The target is an HPt domain-containing protein from Aquificaceae: MFSKEFEMGVGLIKRFRDTLEEIARAGSPEEAKPLIEQIKHPVFGAMAQIKVGQGPLKEEILEALAVVVSQFRELTDFAALKEAIPQVINLVEQSEKLAKEGAEQKG

The starting binder is a nanobody, numbered sequentially along its chain: DVQLQASGGGSVQAGGSLRLSCVASQNPSTFQAIGWYRQVPGSQRERVALIIGSLLFYAGSVEGRFTISRDNAKNSIYLQMNNLKPEDSAVYYCRALKGDIYWGQGTQVTVSS

Backbone model:
């Protein structure tokens, strides 16, 4: 089950999924940087909302997302950023799946 | 389903080392996440270390002293614990994420002064 804050944060990650994936596919930091600038503030907000919220896989999501946020603030390890993005997306999807399974069983 | 069996706990003096092992019923390369958690009676389980893809994460209190690793060929996940302190005493659990969350049984670590 998602708290409202967790739902909002997960929703922001999903809303910007395509741009996140484009950053992960970028051939260089220079290609990625304009895309990072487009979405960094909503992604920072997503982490803040997930941190105060409650939902499945919160710890895993926050650890992977902290790598993304760190590299969005100062891009020093592009390989780590490229690895972390698909992990965040996958974990968010799995978190939703777990939350739906709980709701349907109870419901 | 994934079964996990943790072992390697024991008693050691402060400054000593232990290596925890967790044998999985499936190849750990198929897991979305793998971790070690620990629990002191009366407290919540706390994360000690995680593997997510190729990324490694550690609790601040163990960073530089503990190393998580895996050997996919042996279906095993390890936690090498060096320079142990009394505050590391806890029941340690391995956990896997593969579509669902699976926990191993705990293994007790006791560090004496």
């Amino acid at each position: 089950m998602f708290s409202k804050e967790f739902e909002m944060g997960v929703g922001l990650i999903k809303r910007f999924r395509d741009t996140l994936e484009e950053i992960a596919r970028a051939g260089s930091p220079e290609e990625a940087k304009p895309l990072i600038e487009q979405i960094k503030h909503p992604v920072f907000g997503a982490m803040a909302q997930i941190k105060v919220g409650q939902g499945p896989l919160k710890e895993e999501i926050l650890e992977a997302l902290a790598v993304v946020v760190s590299q969005f603030r100062e891009l020093t390890d592009f390989a780590a950023l490229k690895e972390a993005i698909p992990q965040v997306i996958n974990l968010v999807e799995q978190s939703e799946k777990l939350a739906k399974e709980g709701a349907e069983q109870k419901g | 389903d994934v079964q996990l069996q943790a072992s390697g706990g024991g008693s050691v003096q402060a400054g000593g080392s232990l290596r925890l092992s967790c044998v999985a019923s499936q190849n750990p390369s198929t897991f979305q996440a793998i971790g070690w958690y620990r629990q002191v009676p009366g407290s919540q389980r706390e994360r000690v270390a995680l593997i997510i893809g190729s990324l490694l994460f550690y609790a601040g209190s163990v960073e530089g002293r503990f190393t998580i690793s895996r050997d996919n060929a042996k279906n095993s996940i390890y936690l090498q614990m060096n320079n142990l302190k009394p505050e590391d005493s806890a029941v340690y659990y391995c956990r896997a994420l593969k579509g669902d969350i699976y926990w191993g049984q705990g293994t007790q670590v006791t560090v004496s002064s």

Every structure and every change in binding described here is a computed prediction, and none has been measured.

What happens with G53→S in the binder's CDR2? The substitution is computed to be unfavorable. Glycine only grazes the target's E83 and Q87, whereas serine makes a hydrogen bond to E83 and rests against Q87. Elsewhere, the binder's Q32 loses its hydrogen bond to the target's N90. This exchange of contacts does not clearly explain the setback, and the starting sequence remains the working design.

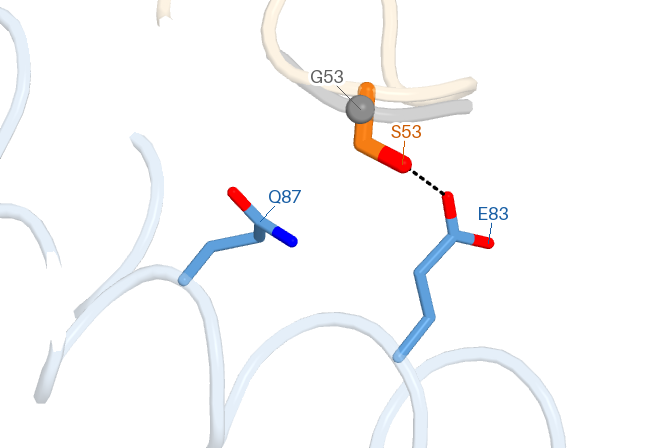
G53→S is shown with the old residue in gray, the new side chain in orange and the target's E83 and Q87 in blue. Each close-up shows one of several predicted models, with close polar atoms joined by dashes; only those that persist from model to model count as bonds in the text.

How does an aromatic ring fare at the same position, with G53→Y? It comes out far behind in the prediction. No reliable arrangement of the complex emerges, so there are no new contacts to read. Since glycine already lies close to the target's E83 and Q87, a reasonable inference is that tyrosine needs more room than this spot offers.

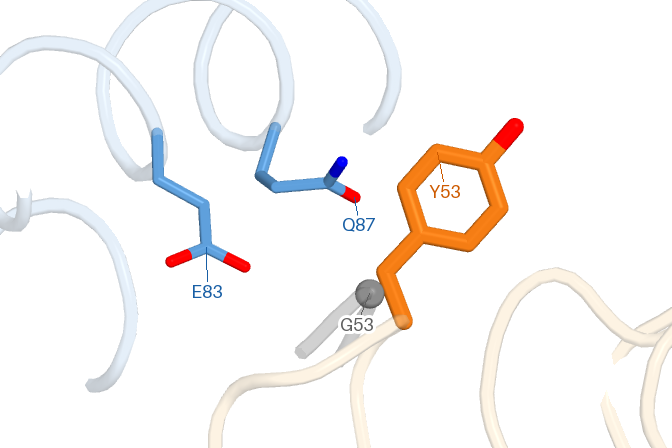
G53→Y is shown with the target's E83 and Q87.

What if G53→S is paired with S54→R? The predicted effect is negative. Serine 53 again bonds to the target's E83 and lies against Q87. At binder position 54, however, the backbone hydrogen bond to E83 disappears, and arginine hardly reaches that residue. Placing a positive charge near a glutamate does not guarantee a salt bridge, because the geometry must also allow it.

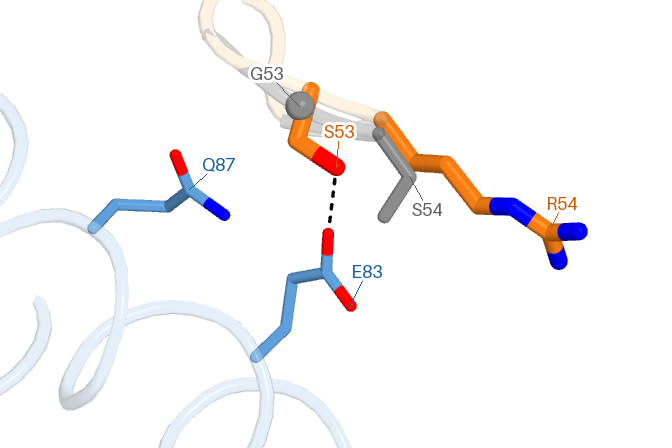
G53→S and S54→R are shown with the target's E83 and Q87.

Does the branching of a side chain matter, as in L97→I in CDR3? Here the prediction is essentially unchanged. Isoleucine keeps leucine's contact with the target's L57 and adds one with E60, while the binder's Q32 loses its hydrogen bond to the target's N90. Either isomer seems able to cover the nonpolar L57, and the working design stays as it is.

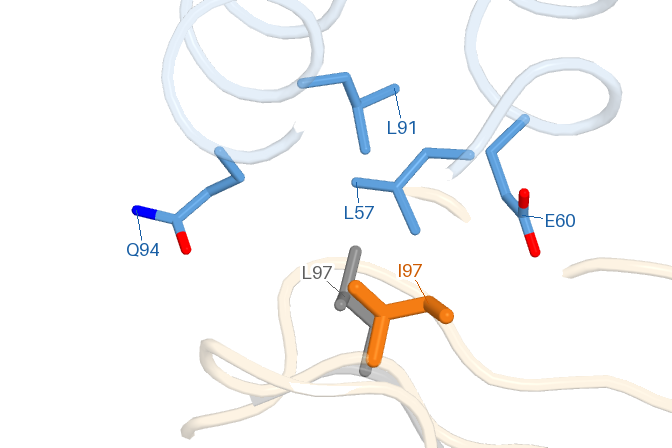
L97→I is shown with the target's L57, E60, L91 and Q94.

What do two phenylalanines in CDR2 do, L50→F and L55→F? This candidate comes out ahead in the prediction and becomes the working design. Where leucine 55 touches the target's E83 and A84, the ring also reaches V67 and A80. At position 50, close contact with the target's E60 gives way to a light brush with E60 and E63. Meanwhile, the binder's framework residue R47 settles against the target's E59 and E60, forming a salt bridge with the latter. Broader nonpolar coverage by F55 is a plausible reason for the gain, but neither substitution is tested alone.

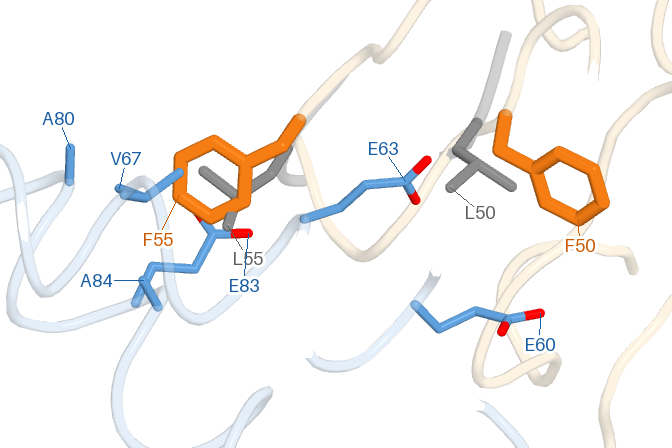
L50→F and L55→F are shown with the target's E60, E63, V67, A80, E83 and A84.

What follows when Q32→L in CDR1 joins G53→S and L97→I? The combination is computed to be favorable, and all three enter the working design. Glutamine 32 bonds to the target's N90 and touches Q94; leucine gives up the bond but lies against N90, L91 and Q94. Serine 53 adds its hydrogen bond to the target's E83 and contacts Q87, isoleucine 97 reaches the target's E60, and the binder's R47 shifts a salt bridge from E60 to E59. Covering the hydrophobic L91 may help, though the credit cannot be divided. Substitutions that bring no gain singly can evidently belong to a successful set.

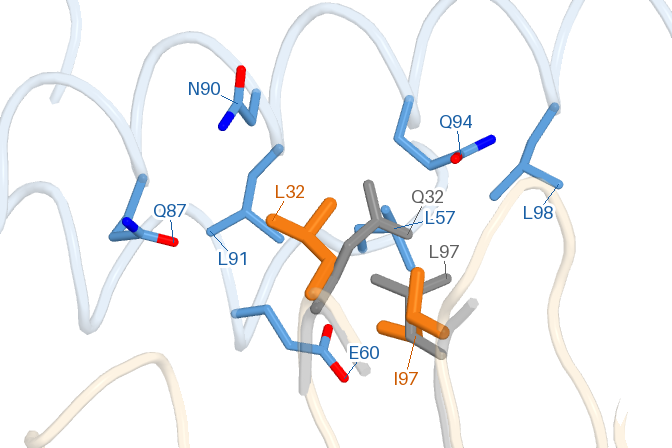
Q32→L and L97→I are shown with the target's L57, E60, N90, L91 and Q94.

How does the design respond to S53→G, D100→G and I101→P? The predicted effect is strongly negative, with no dependable placement on the target. Removing the binder's D100 might ease repulsion from the target's E101. But the candidate also gives up serine's bond to the target's E83 and isoleucine's contacts with L57 and L98, while glycine and proline may reshape CDR3.

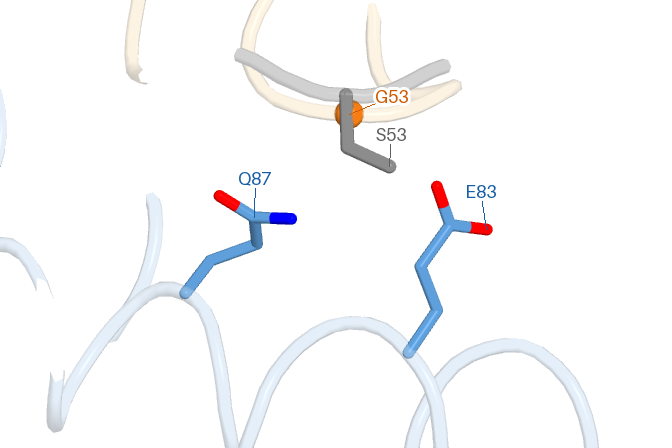
S53→G is shown with the target's E83 and Q87.

And S53→D on its own? It is computed to be highly unfavorable, and the complex cannot be modelled with confidence. Serine's hydroxyl can donate a hydrogen bond to the target's E83. Aspartate ordinarily cannot, and it brings a negative charge beside that glutamate, so repulsion is a likely explanation.

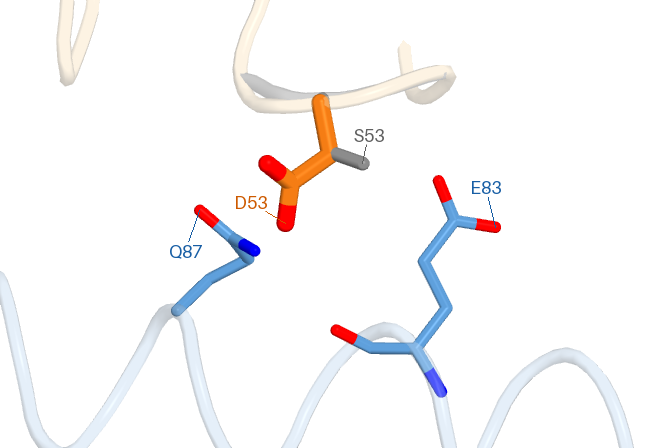
S53→D is laid onto the earlier design's pose, with the target's E83 and Q87.

What comes of L32→Y, F50→Y and Y58→S together? The candidate falls far behind in the prediction and finds no trustworthy pose. In the working design, L32 lies against the target's N90, L91 and Q94, and F50 now rests on E60 and E63, so larger side chains could crowd either site. The binder's Y58 has no lasting target contact but may support the nanobody's own structure. These possibilities cannot be separated.

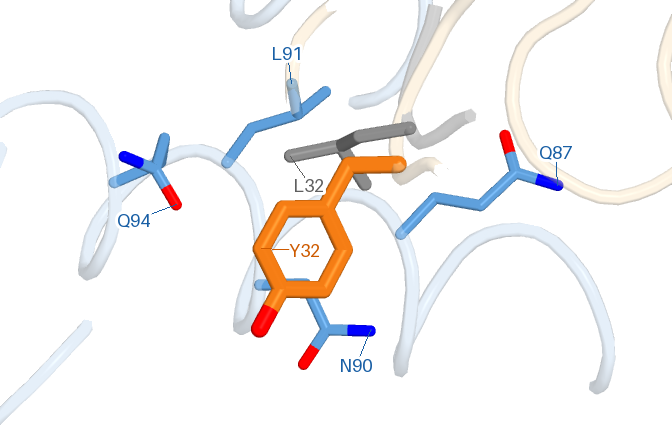
L32→Y is shown with the target's Q87, N90, L91 and Q94.

Where do L32→P and F55→G lead? Their predicted effect is sharply negative, leaving the binder's position uncertain. The pair removes both the leucine touching the target's L91 and the ring spanning V67, A80, E83 and A84. Lost packing probably matters, and so might the backbone, which proline restricts and glycine loosens.

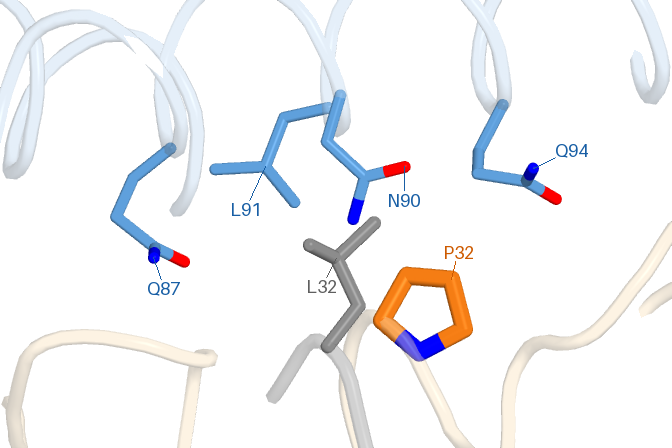
L32→P is shown with the target's Q87, N90, L91 and Q94.

What about I52→F, S54→G and R95→K? This set is computed to be very unfavorable and yields no convincing complex. The binder's I52 sits among the target's E60, Q87 and L91, where a ring may not fit. Glycine removes the serine hydroxyl that now bonds to the target's E83. Lysine keeps arginine's charge, but perhaps not the geometry of its salt bridge to E60. Any of the three could be responsible.

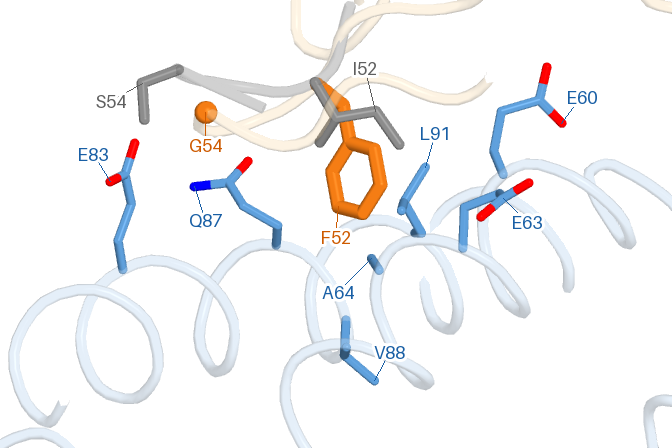
I52→F and S54→G are laid onto the earlier design's pose, with target residues including E60, E83, Q87 and L91.

How do two serines in CDR3 perform, R95→S and G99→S? They come out far behind in the prediction. Position 99 keeps its backbone hydrogen bond to the target's Q94, but position 95 loses its salt bridge to E60 and has no stable target contact left. The binder's R47 switches from the target's E59 to E60, and the binder's K98 gains a backbone bond to Q94, without making up the difference. The lost R95 bridge is the likelier cause, although it is not isolated.

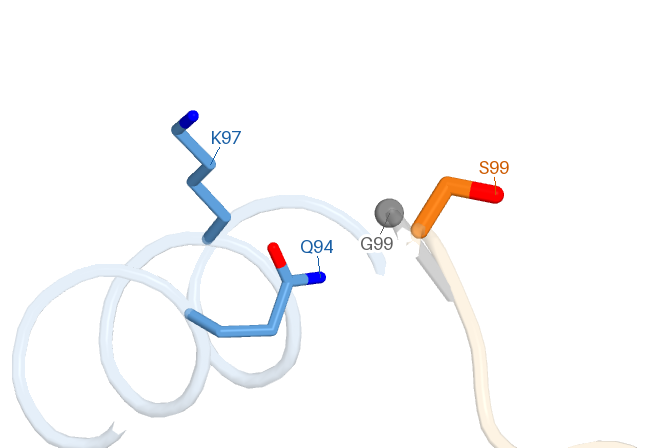
G99→S is shown with the target's Q94 and K97.

What is the result of L32→Q, I97→F and I101→L? The predicted effect is large and negative, and no pose is dependable. Position 32 returns to glutamine, giving up the leucine that reaches the target's L91. At the same time, both isoleucines touching the target's L57 are replaced by differently shaped residues. Hydrophobic character alone may not suffice there, but the candidate cannot establish that.

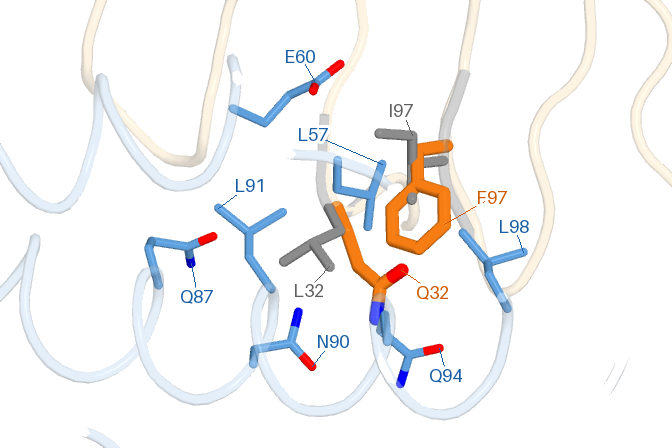
L32→Q and I97→F are shown with the target's L57, E60, N90, L91 and Q94.

What does a charge in CDR1 do, with L32→R? This single substitution is computed to be strongly unfavorable, with no reliable docking arrangement. Leucine's partners on the target, N90, L91 and Q94, are all uncharged. Arginine would find no countercharge among them, and its length and need for hydration probably suit the patch poorly.

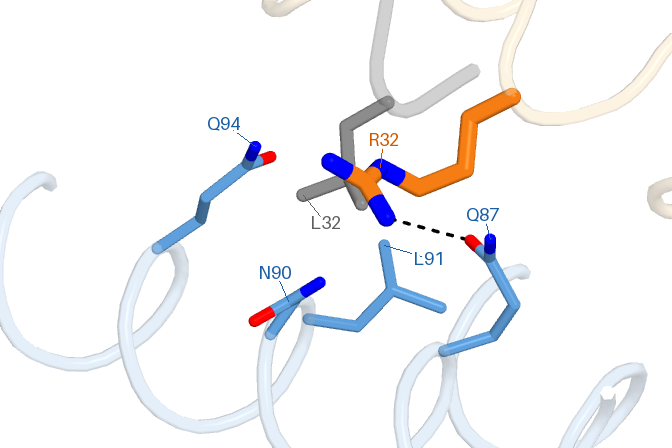
L32→R is shown with the target's Q87, N90, L91 and Q94.

How does one ring compare with another in F50→H? Histidine comes out ahead in the prediction and joins the working design. It keeps phenylalanine's contacts with the target's E60 and E63 and adds a hydrogen bond to E63. The gain comes even though the binder's R47 loses its bridge to the target's E59 and the binder's I97 loses contact with E60. A compact polar ring appears better matched to these glutamates than a nonpolar one.

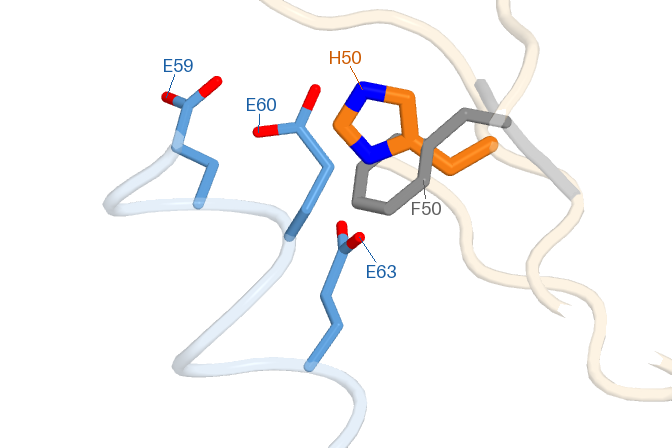
F50→H is shown with the target's E59, E60 and E63.

What difference does a hydroxyl make in F55→Y? Its predicted effect is strongly negative. Tyrosine still touches the target's V67 and A80 but no longer E83 and A84, and the binder's I52 loses contact with the target's L91. The binder's R47 and I97 regain their contacts with E59 and E60, respectively, without rescuing it. The hydroxyl probably displaces the ring from a snug, largely nonpolar site.

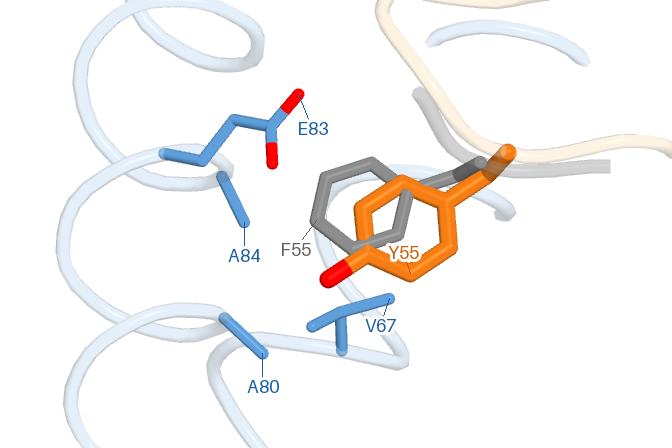
F55→Y is shown with the target's V67, A80, E83 and A84.

What happens when CDR3 takes I97→Y, G99→S and D100→S? The candidate lands far behind in the prediction. Tyrosine keeps contact with the target's L57, reaches L98 and bonds to Q94. The like charge near the target's E101 is gone, and the binder's R47 again bridges to E59. However, position 99 loses its backbone bond to Q94, and the binder's I101 comes away from L57 and L98. The loop seems to gain its new contacts at the expense of more valuable ones.

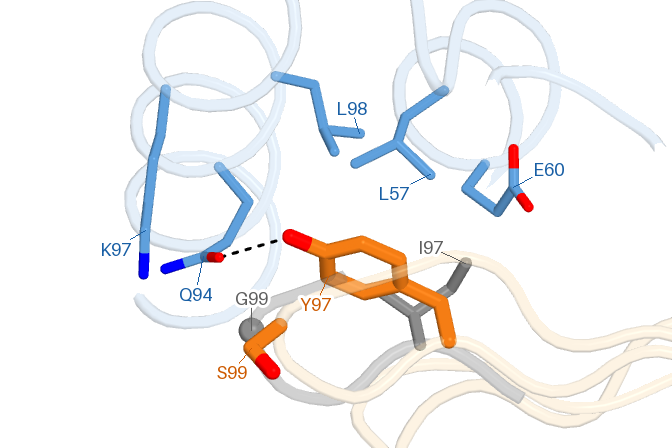
I97→Y and G99→S are shown with the target's L57, E60, Q94, K97 and L98.

How do A33→Y, F55→M and R95→L fare? They are computed to be very unfavorable, with no well-defined complex. Tyrosine adds bulk where alanine just skims the target's E60, and leucine cannot replace arginine's salt bridge to that same glutamate. Methionine exchanges the ring over the target's V67 and A80 for a flexible chain. Each is a plausible cost, but their shares are unknown.

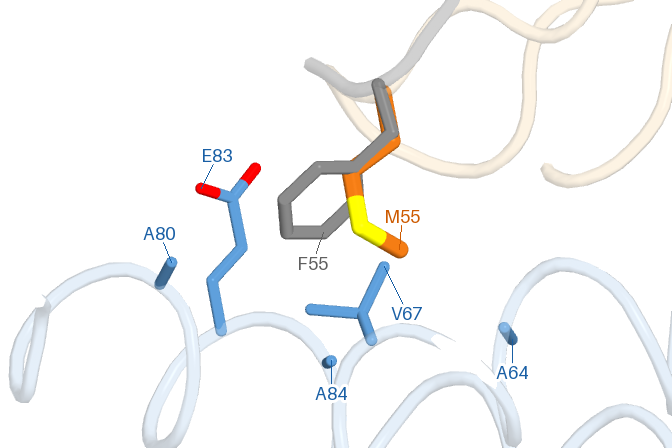
F55→M is laid onto the earlier design's pose, with the target's A64, V67, A80, E83 and A84.

The best design overall carries Q32→L, L50→H, G53→S, L55→F and L97→I. It comes out far ahead of the start in the prediction, with a confidently modelled interface.

Its sequence is: DVQLQASGGGSVQAGGSLRLSCVASQNPSTFLAIGWYRQVPGSQRERVAHIISSFLFYAGSVEGRFTISRDNAKNSIYLQMNNLKPEDSAVYYCRAIKGDIYWGQGTQVTVSS

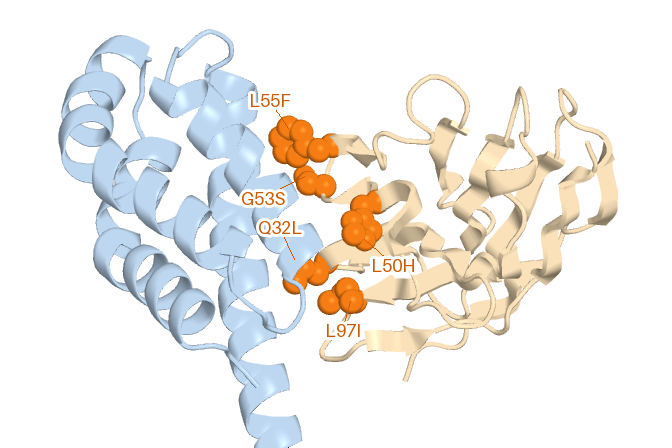
The final complex is shown with the target in pale blue, the binder in pale orange and the side chains that differ from the start as orange spheres.

What, then, does this target want from a binder? At its acidic E60 and E63, the predictions favor positive charges and hydrogen bond donors: the binder's R95 bridges to E60, R47 bridges to E63, and H50 bonds to E63. Serines at binder positions 53 and 54 bond to the target's E83, although S53 is favored only as part of a combination.

Around these polar contacts, the predictions favor closely fitting nonpolar side chains. The binder's F55 covers the target's V67, A80 and A84, with F57 also on V67. The binder's L32 and I52 meet the target's L91, while its I97 and I101 cover L57, with I101 reaching L98.

The predictions argue against tyrosine or aspartate at binder position 53, arginine at 32 and tyrosine at 55. Less directly, since the evidence comes from combined substitutions, they also discourage replacing R95 or remodelling CDR3 around G99 and I101.